# An antibody Fv against a Catenulispora DUF7489 protein

Target, a DUF7489 domain-containing protein from Catenulispora: MFSLRRSHRNEAWEGMVVDKKRGMTDGSSMYFYLKVRVSDGSTKRVRVHRDLWKTLEDGDTVVKAAGAEPVKK

Starting antibody Fv: VH: QVQLKESGPGLVAPSQSLSITCTVSGLSGGIYIDNWVRQPPGKGLEWLGMIYKNGNTSYNSTLKSRLSISKDNSKSQIFLKMNSLQTIDDARYYCVRERFLRNLLAYWGQGTLVTVSA VL: QAVVTQESALTTSPGETVTLTCRSSTGAVKTGRFANWVQEKPDHLFTGLIGAKGRRVPGVPARFSGSLIGDKAALTITGAQTEDEAIYFCALLYDNLWVFGGGTKLTVL

Co-folded model of the target and the binder:
């Protein structure tokens, strides 16, 4: 067990979608990813629910509040 | 209106360092990123690097070992330092304010000419 | 290392529609490259024109528009004017690195 746990839920950020990708687990389950250029200079690969992923296009703004899921702005 | 003005040394001896200051006047709302770009005489544009509002930086991969970008938000100034200048670094150097949410290289300074004397 | 390629020169006439293009060596130019267009006029006067998704800088004339056409980014000037004679650069974003094209000299005769 890792001695440190990253707290993704408490992060807050705003950024722009650079790319959208989807992938598959070894069990044929789909994952949905965004590559986001964040306003602080970082780049994030963010897993999101299919419904959000389908509503976003490259160039759209995505906002994540602390303790919340990302949403389209 | 946002205005940018570069101030640099003009002449630099070979192997010395270049320091340029960009002073931004006028109010910029929203999220911005400040970029440095140069244009050698008779040639096109070369992007050098950028600094985010929070101080994070990104650099041209071929030049990054010689570059440092910093800023002083309280004075609305952005700084470019480049080490080990040679005549290939002759150029007009520009600061450029990017509007982040539009990914827009919107506001350009007049540029400052830098010549590396042989 | 990505290379961004533009026509070296184009000629048009007042009132004509002209399209400048911007190609990436890495493949089709997608929206996530955030194509930018910048105008250079004498003496070394640079003005941003168009940003991501064709967003125009405030004050830029409506005759300037940006789009993606085929695999390239494009700047279209609808109804070119003599003052549009300039050098036009495109820039594409690659993982927080901007790369400029070589510039297109537009002549308006």
């Amino acid at each position: 067990m890792f001695s440190l746990r990253r707290s993704h839920r408490n992060e807050a950020w705003e950024g722009m979608v650079v790319d959208k990708k989807r992938g598959m687990t070894d069990g044929s389950s789909m994952y949905f990813y965004l590559k986001v250029r964040v306003s602080d200079g970082s780049t994030k690969r963010v897993r999101v629910h299919r419904d959000l992923w389908k509503t976003l296009e490259d160039g759209d703004t995505v906002v994540k509040a602390a303790g919340a899921e990302p949403v389209k702005k | 209106q946002v205005q940018l003005k570069e101030s640099g040394p003009g002449l630099v001896a070979p192997s010395q360092s270049l320091s340029i200051t960009c002073t931004v006047s006028g109010l910029s709302g929203g999220i911005y990123i400040d970029n440095w770009v140069r244009q050698p005489p008779g040639k096109g544009l070369e992007w050098l690097g950028m600094i985010y509002k929070n101080g994070n930086t990104s650099y041209n991969s071929t030049l990054k070992s010689r570059l440092s970008i910093s800023k002083d938000n309280s004075k609305s100034q952005i700084f470019l330092k480049m080490n080990s200048l040679q005549t290939i670094d002759d150029a007009r150097y520009y600061c450029v304010r990017e509007r982040f949410l539009r990914n827009l290289l919107a506001y350009w300074g007049q540029g400052t000419l830098v010549t590396v004397s042989a | 290392q990505a290379v961004v390629t533009q026509e070296s020169a184009l000629t048009t006439s007042p009132g004509e529609t002209v399209t400048l293009t911007c190609r990436s060596s890495t493949g089709a130019v997608k929206t996530g490259r955030f194509a930018n267009w910048v105008q250079e006029k004498p003496d070394h006067l640079f003005t941003g024109l168009i940003g991501a998704k064709g967003r125009r800088v405030p004050g830029v004339p409506a005759r300037f528009s940006g789009s993606l056409i085929g695999d390239k980014a494009a700047l279209t000037i609808t109804g070119a004017q003599t003052e549009d004679e300039a050098i036009y650069f495109c820039a594409l974003l690659y993982d927080n690195l901007w790369v400029f094209g070589g510039g297109t000299k537009l002549t308006v005769l």

The site on the target spans strand residues Glu14 to Val18, Lys35, Arg37, Val38, Gly41, Thr43 and Gly59 to Thr61, plus loop residues Ser39, Asp40, Glu57 and Asp58. Every structure and binding effect described here is computed, and none has been measured.

Binder residues are marked HC (heavy chain) or LC (light chain) and numbered sequentially along each chain. Unmarked residues belong to the target. Each trial is made from, and compared with, the best design so far, called the parent.

## The rim and center of the site

Does the HC p.Ile31Lys + LC p.Phe34Ser + LC p.Asp95His variant lose affinity for the target? In the parent, HC Ile31 rests against Ser39, LC Phe34 covers Val18, and LC Asp95 forms a salt bridge with Lys35.

Yes, much of the predicted affinity is lost. No reliable complex emerges, so the new contacts are unknown. Giving up both a charge pair and hydrophobic cover is a plausible cause.

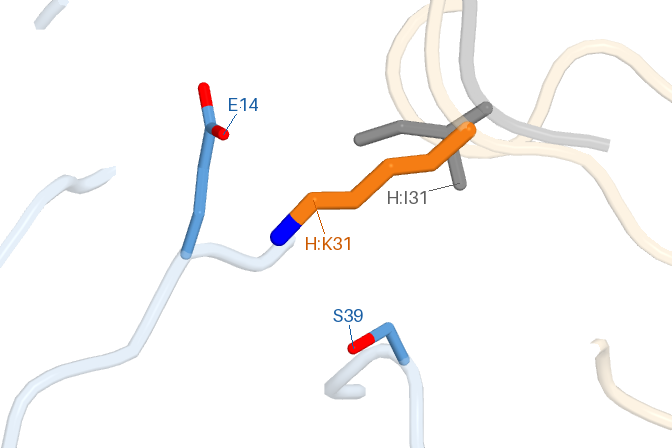
HC p.Ile31Lys near Glu14 and Ser39, with the old side chain gray, the new one orange and target residues blue, as in all close-ups. These views use one predicted model apiece and draw its polar contacts as dashes; a bond that most other predictions lack is treated as absent in the text.

What does HC p.Ala106Glu + LC p.Thr31Ala + LC p.Arg33His do to the strength of the complex? Of the original residues, only LC Thr31 keeps a contact, with Asp58.

Nothing notable is predicted, and the parent stays. LC Ala31 still meets Asp58, LC Phe34 now reaches Gly59, and the other two new residues remain unengaged. The threonine hydroxyl seems dispensable.

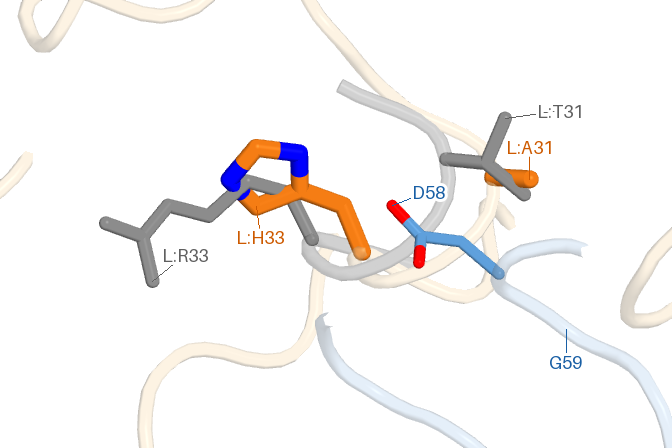
LC p.Thr31Ala + LC p.Arg33His near Asp58 and Gly59.

Is binding impaired by HC p.Ile31Tyr + HC p.Asn54Arg + HC p.Phe100Thr? HC Ile31 touches Ser39 and HC Asn54 touches Asp40, while HC Phe100, in CDR-H3, lies across Gly15, Met16, Arg37, Val38 and Ser39.

Yes, predicted binding is severely impaired. The antibody docks differently: HC Tyr31 hydrogen-bonds to Lys35, HC Arg54 pairs with Asp19 and Asp58, and HC Thr100 only grazes the target. A small branched side chain probably cannot replace the broad ring that helps seat the antibody.

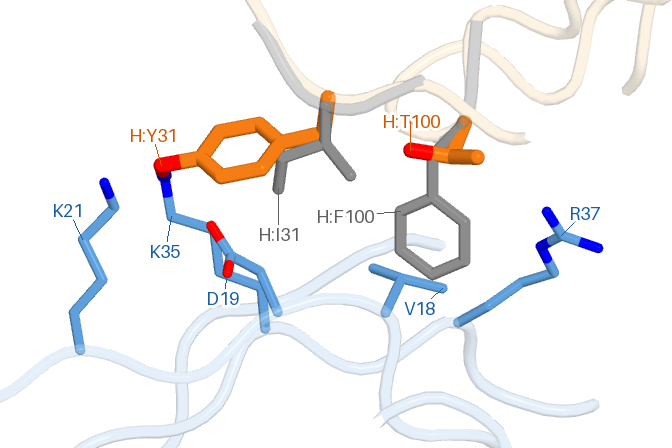
HC p.Phe100Thr + HC p.Ile31Tyr, with parent and variant superimposed, near Val18, Asp19, Lys21, Lys35 and Arg37.

Does HC p.Ile31Thr + LC p.Gly32Met + LC p.Asn96Thr confer improved recognition of the target? HC Ile31 meets Ser39, LC Gly32 brushes Val18 and Asp58, and LC Asn96 hydrogen-bonds to Arg37, Thr43 and the Gly41 backbone.

No, predicted recognition worsens. HC Thr31 gains a hydrogen bond to Glu14, but LC Met32 finds no lasting partner and LC Thr96 merely skims Gly41. Threonine likely lacks the reach to sustain the amide's hydrogen bonds.

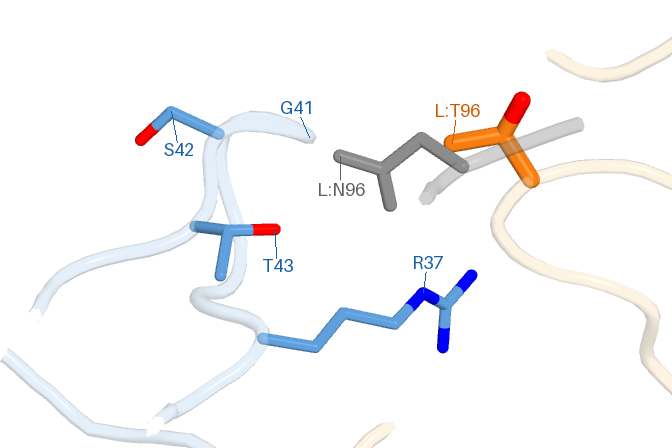
LC p.Asn96Thr beside Arg37, Gly41, Ser42 and Thr43.

I need a binder at least as good as the parent. Does HC p.Ile31Thr + HC p.Glu98Val + HC p.Phe100Gln clear that bar? HC Ile31 sits by Ser39, HC Glu98 forms a salt bridge with Arg37, and HC Phe100 covers the center of the site.

No, it is predicted to fall far short, with no dependable docking. Removing both the counter-charge and the aromatic neighbor of Arg37 may leave that side chain poorly accommodated.

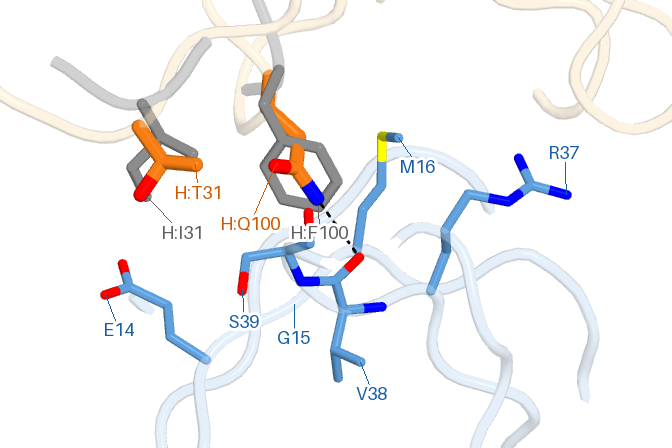
HC p.Phe100Gln + HC p.Ile31Thr near Glu14 to Met16 and Arg37 to Ser39.

## The Asp40 turn and the acidic edges

Suppose HC p.Ile33Met + HC p.Tyr52Phe + HC p.Leu101Tyr were introduced. What would happen to binding? HC Ile33 grazes Arg37; HC Tyr52 hydrogen-bonds to Arg37 and lines Ser39 to Gly41; HC Leu101 lightly touches Glu14, Met16 and Thr61.

It is predicted to improve, and this variant becomes the parent. HC Met33 stays marginal, and HC Phe52 keeps Asp40 and Gly41 but loses the hydrogen bond. HC Tyr101 settles against Glu14 and Thr61 and hydrogen-bonds to Glu14, a plausible source of the gain.

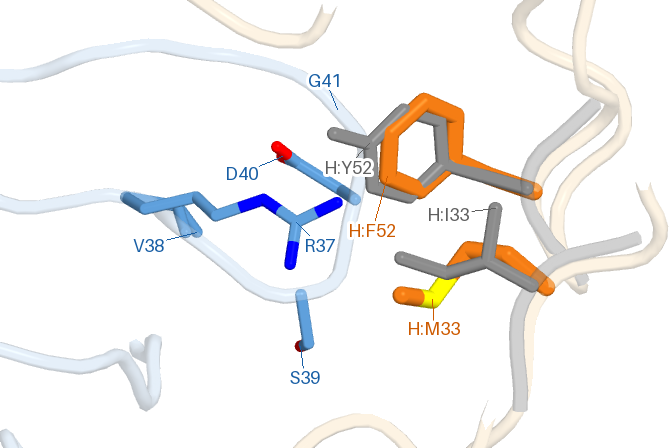
HC p.Tyr52Phe + HC p.Ile33Met beside Arg37 to Gly41.

Does the HC p.Phe52Met + HC p.Phe100Gly + LC p.Asp95Ser variant lose affinity? HC Phe52 covers Asp40 and Gly41, HC Phe100 spans the central patch, and LC Asp95 pairs with Lys35.

Yes, the predicted loss is large, and no trustworthy binding mode is found. Two rings and a salt bridge go at once, so their shares cannot be separated.

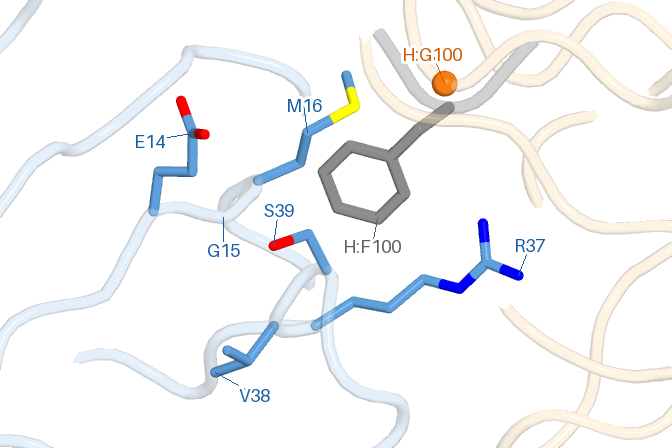
HC p.Phe100Gly, overlaid on the parent's complex, near Glu14 to Met16 and Arg37 to Ser39.

What does HC p.Asn54Ser + HC p.Asn103Gly + LC p.Thr31Lys do to the strength of the complex? HC Asn54 hydrogen-bonds to the Asp40 backbone, HC Asn103 skims Met16 and Arg37, and LC Thr31 touches Asp58.

It strengthens the modelled complex, and all three mutations carry forward. HC Ser54 keeps the hydrogen bond, and HC Gly103 just brushes Met16. LC Lys31 and LC Lys53 both gain salt bridges to Glu57, while the LC Gly32 backbone bonds to Asp58. A long, positive side chain appears to suit this acidic loop.

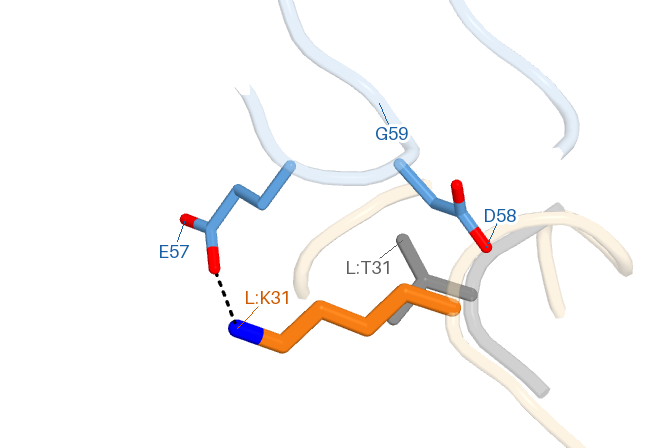
LC p.Thr31Lys beside Glu57, Asp58 and Gly59.

Is binding impaired by HC p.Tyr101Ala + LC p.Gly32Ala + LC p.Asp95Ser? HC Tyr101 hydrogen-bonds to Glu14 and touches Met16 and Thr61, the LC Gly32 backbone bonds to Asp58, and LC Asp95 pairs with Lys35.

Yes, it is predicted to be badly impaired. HC Ala101 holds Thr61 only through its backbone, LC Ala32 touches Val18 and Asp58 without the hydrogen bond, and LC Ser95 disengages. Polar links lost at three separate places probably add up.

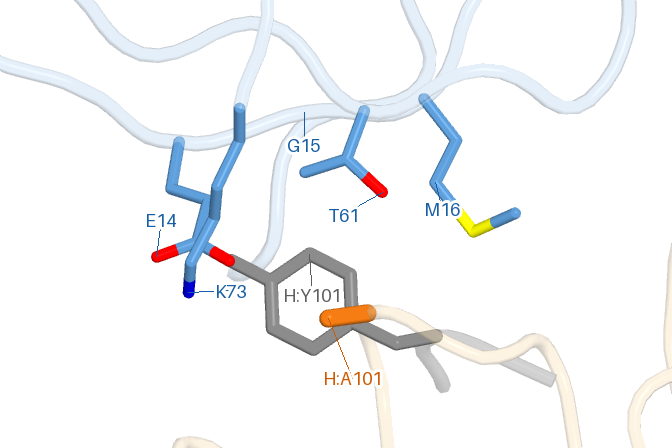
HC p.Tyr101Ala near Glu14, Gly15, Met16 and Thr61.

Does HC p.Met33Val + HC p.Lys53Met + HC p.Tyr101His confer improved recognition? HC Met33 grazes Arg37, HC Lys53 has no regular partner, and HC Tyr101 bonds to Glu14 beside Met16 and Thr61.

Yes, predicted recognition improves, making this the parent. HC Val33 and HC Met53 remain as peripheral as their predecessors. HC His101 hydrogen-bonds to both Glu14 and Thr61 and touches Gly15. Its compact ring with two nitrogens may suit this polar spot, although the mutation is not tested alone.

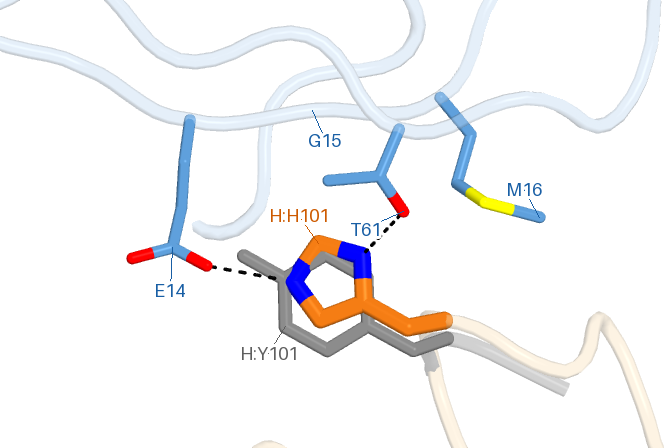
HC p.Tyr101His among Glu14, Gly15, Met16 and Thr61.

## Around Arg37 and CDR-H2

Does HC p.Phe52Ile + LC p.Arg55Ile + LC p.Asp95Leu clear the bar set by the parent? HC Phe52 lies against Arg37, Asp40 and Gly41, LC Arg55 hydrogen-bonds to the Gly59 backbone, and LC Asp95 pairs with Lys35.

No, the prediction falls far below it, and the antibody cannot be placed with confidence. Aliphatic side chains can supply neither polar interaction, and isoleucine may fit the turn less well than a flat ring.

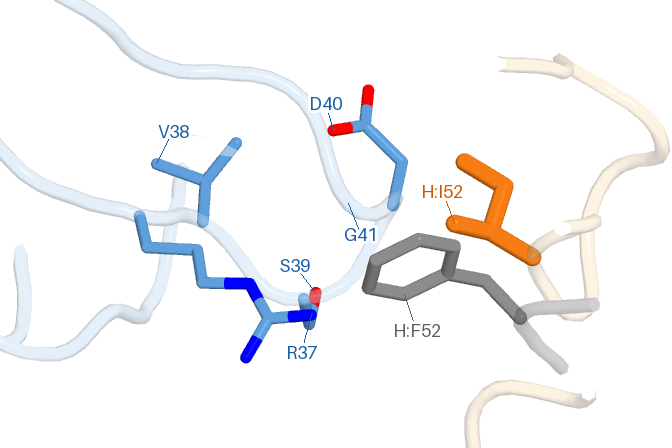
HC p.Phe52Ile beside Arg37 to Gly41.

Suppose HC p.Phe52Tyr + HC p.Ser54Arg + HC p.Glu98Asp were introduced. What would happen to binding? HC Phe52 lines the turn, HC Ser54 bonds to the Asp40 backbone, and HC Glu98 pairs with Arg37.

It is expected to weaken sharply. HC Tyr52 regains its hydrogen bond to Arg37 and HC Asp98 keeps the salt bridge, but HC Arg54 hardly meets Asp40. The lost backbone bond or the shorter acid may matter, though the contacts do not explain so large a drop.

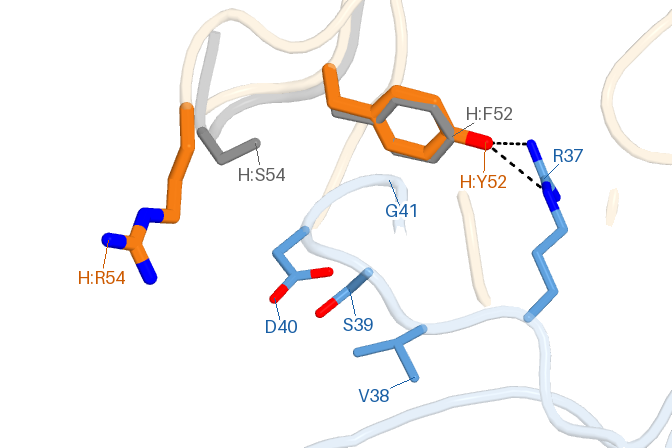
HC p.Phe52Tyr + HC p.Ser54Arg beside Arg37 to Gly41.

Does the HC p.Phe52Met + HC p.Ser54Asn + HC p.Arg102Gly variant lose affinity? HC Phe52 touches Arg37, Asp40 and Gly41, HC Ser54 bonds to the Asp40 backbone, and HC Arg102 brushes Met16.

Yes, predicted affinity falls. HC Met52 misses Arg37, HC Gly102 still only brushes Met16, and HC Phe100 loses Met16. HC Asn54 touches Asp40 without a hydrogen bond. Since asparagine made that bond in an earlier parent, the neighboring mutations may have loosened the fit.

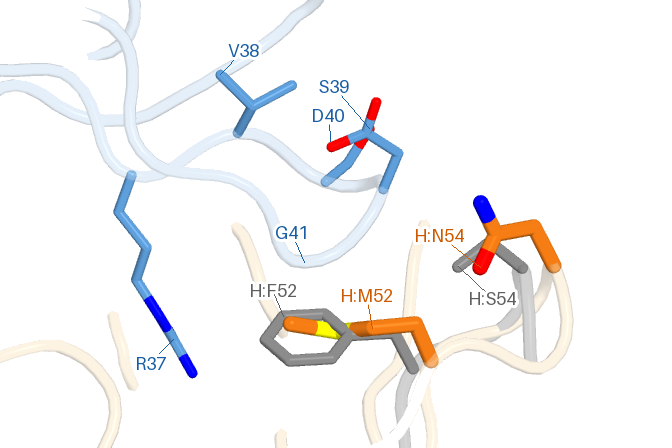
HC p.Phe52Met + HC p.Ser54Asn beside Arg37 to Gly41.

## CDR-H3 and the light-chain flank

What does HC p.Val33Leu + HC p.Phe100Leu + LC p.Gly32Ala do to the strength of the complex? HC Val33 skims Arg37, HC Phe100 covers Gly15, Met16 and Arg37 to Ser39, and the LC Gly32 backbone bonds to Asp58.

It greatly weakens the modelled complex. HC Leu33 stays marginal, HC Leu100 keeps only Val38, and LC Ala32 again lacks the backbone bond. HC His101 loses its Glu14 bond and holds Thr61 only by its backbone. Hydrophobicity alone seems insufficient at HC position 100, where the ring may also position its neighbor.

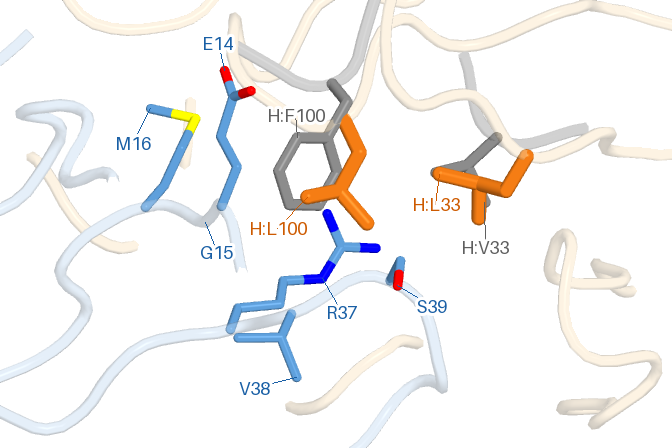
HC p.Phe100Leu + HC p.Val33Leu near Glu14 to Met16 and Arg37 to Ser39.

Is binding impaired by HC p.Phe52Gly + HC p.Glu98Leu + HC p.Gly103Leu? HC Phe52 rests on Arg37 and the turn, HC Glu98 pairs with Arg37, and HC Gly103 grazes Met16.

Yes, heavily so in the prediction, which yields no credible complex. Arg37 is again deprived of both a ring and an acid, and the added bulk may crowd CDR-H3.

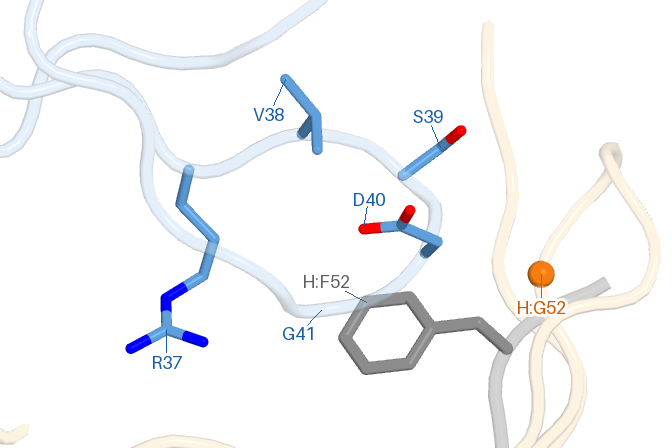
HC p.Phe52Gly beside Arg37 to Gly41.

Does HC p.Gly29Pro + HC p.Arg102Lys + HC p.Ala106Glu confer improved recognition? HC Arg102 lightly touches Met16, and the other two residues make no lasting contact.

No, predicted recognition is essentially unaffected, and the parent stays. HC Lys102 likewise skims Met16, while HC Pro29 and HC Glu106 remain unengaged. These positions probably tolerate the changes because they contribute little to the interface.

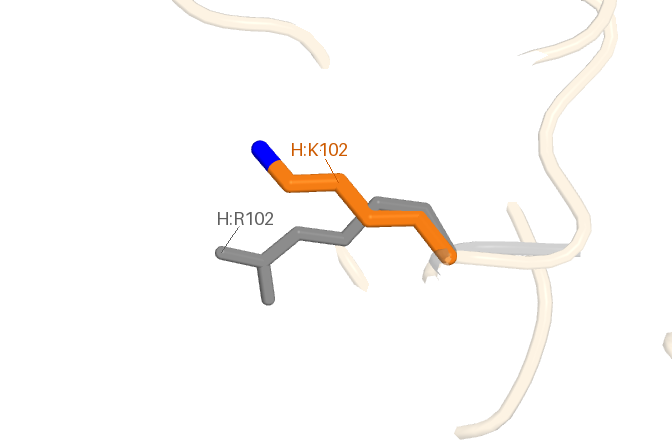
HC p.Arg102Lys, with no target residue close enough to draw.

Is the HC p.Phe52Trp + LC p.Gly32Arg + LC p.Phe34Tyr variant at least as good as the parent? HC Phe52 lines the turn, the LC Gly32 backbone bonds to Asp58, and LC Phe34 covers Met16, Val18 and Gly59.

No, it is predicted to be far poorer. Yet HC Trp52 adds Ser39, LC Arg32 forms salt bridges with Asp19 and Asp58, and LC Tyr34 bonds to the Val17 backbone. These gains leave the outcome unexplained, though strain from larger side chains is possible.

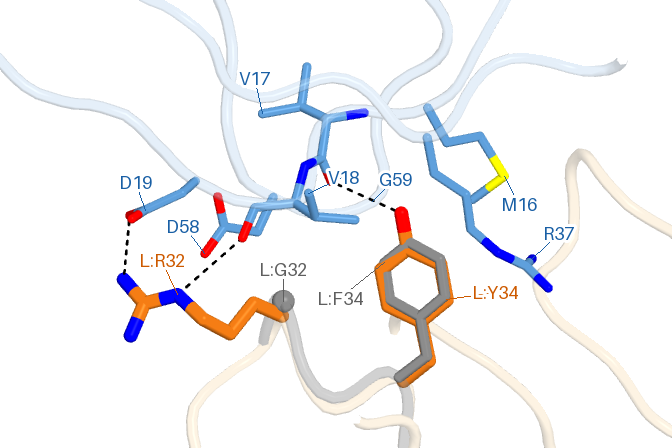
LC p.Phe34Tyr + LC p.Gly32Arg near Met16 to Asp19, Asp58 and Gly59.

Suppose HC p.Phe100His + LC p.Arg55Asn + LC p.Asn96Tyr were introduced. What would happen to binding? HC Phe100 spans the central patch, LC Arg55 bonds to the Gly59 backbone, and LC Asn96 bonds to Arg37 and the Gly41 backbone.

It is expected to weaken greatly. HC His100 hydrogen-bonds to Arg37 but leaves Gly15, Met16 and Val38. LC Asn55 disengages, and LC Tyr96 bonds to Arg37 through its backbone but loses Gly41. The new polar contacts apparently cannot offset the lost cover and backbone bonds.

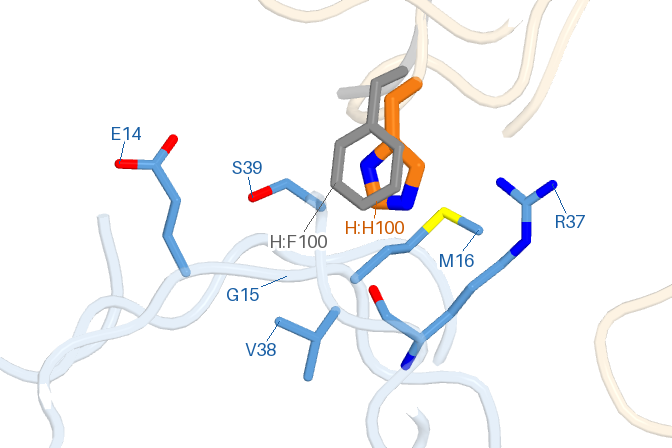
HC p.Phe100His near Glu14 to Met16 and Arg37 to Ser39.

## What the target wants from a binder

The best design carries HC p.Ile33Val + HC p.Tyr52Phe + HC p.Lys53Met + HC p.Asn54Ser + HC p.Tyr101His + HC p.Asn103Gly + LC p.Thr31Lys. Its interface is confidently modelled, and its predicted binding is far better than the starting design's.

Its sequence: VH: QVQLKESGPGLVAPSQSLSITCTVSGLSGGIYVDNWVRQPPGKGLEWLGMIFMSGNTSYNSTLKSRLSISKDNSKSQIFLKMNSLQTIDDARYYCVRERFHRGLLAYWGQGTLVTVSA VL: QAVVTQESALTTSPGETVTLTCRSSTGAVKKGRFANWVQEKPDHLFTGLIGAKGRRVPGVPARFSGSLIGDKAALTITGAQTEDEAIYFCALLYDNLWVFGGGTKLTVL

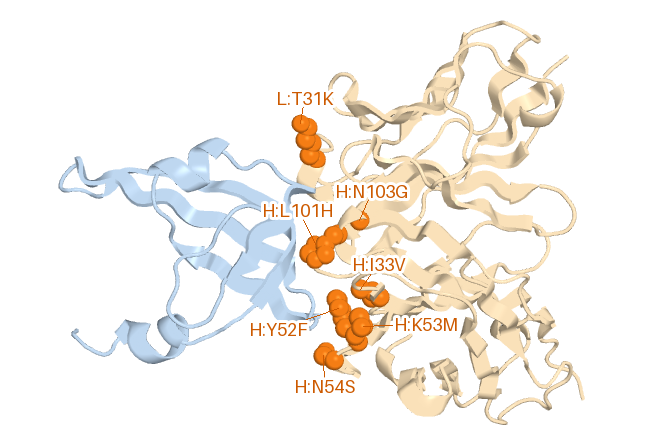
The final complex, with the target pale blue, the binder pale orange and side chains that differ from the start as orange spheres.

Because mutations come in groups, each preference is an inference. The predictions favor surrounding Arg37 with a broad nonpolar ring at HC Phe100, a second ring at HC Phe52, an acid at HC Glu98 and an amide at LC Asn96. Around that core, they favor HC His101 bridging Glu14 and Thr61, small polar HC Ser54 at Asp40, and acidic LC Asp95 opposite Lys35. Along Glu57 to Asp60, they favor positive side chains at LC Lys31, LC Lys53 and LC Arg55, with LC Gly32 kept small and LC Phe34 covering Met16 and Val18.

The predictions disfavor replacing HC Phe100, removing the acids that face Arg37 and Lys35, and adding bulk at LC position 32 or arginine at HC position 54. Extra contacts alone do not assure better predicted binding.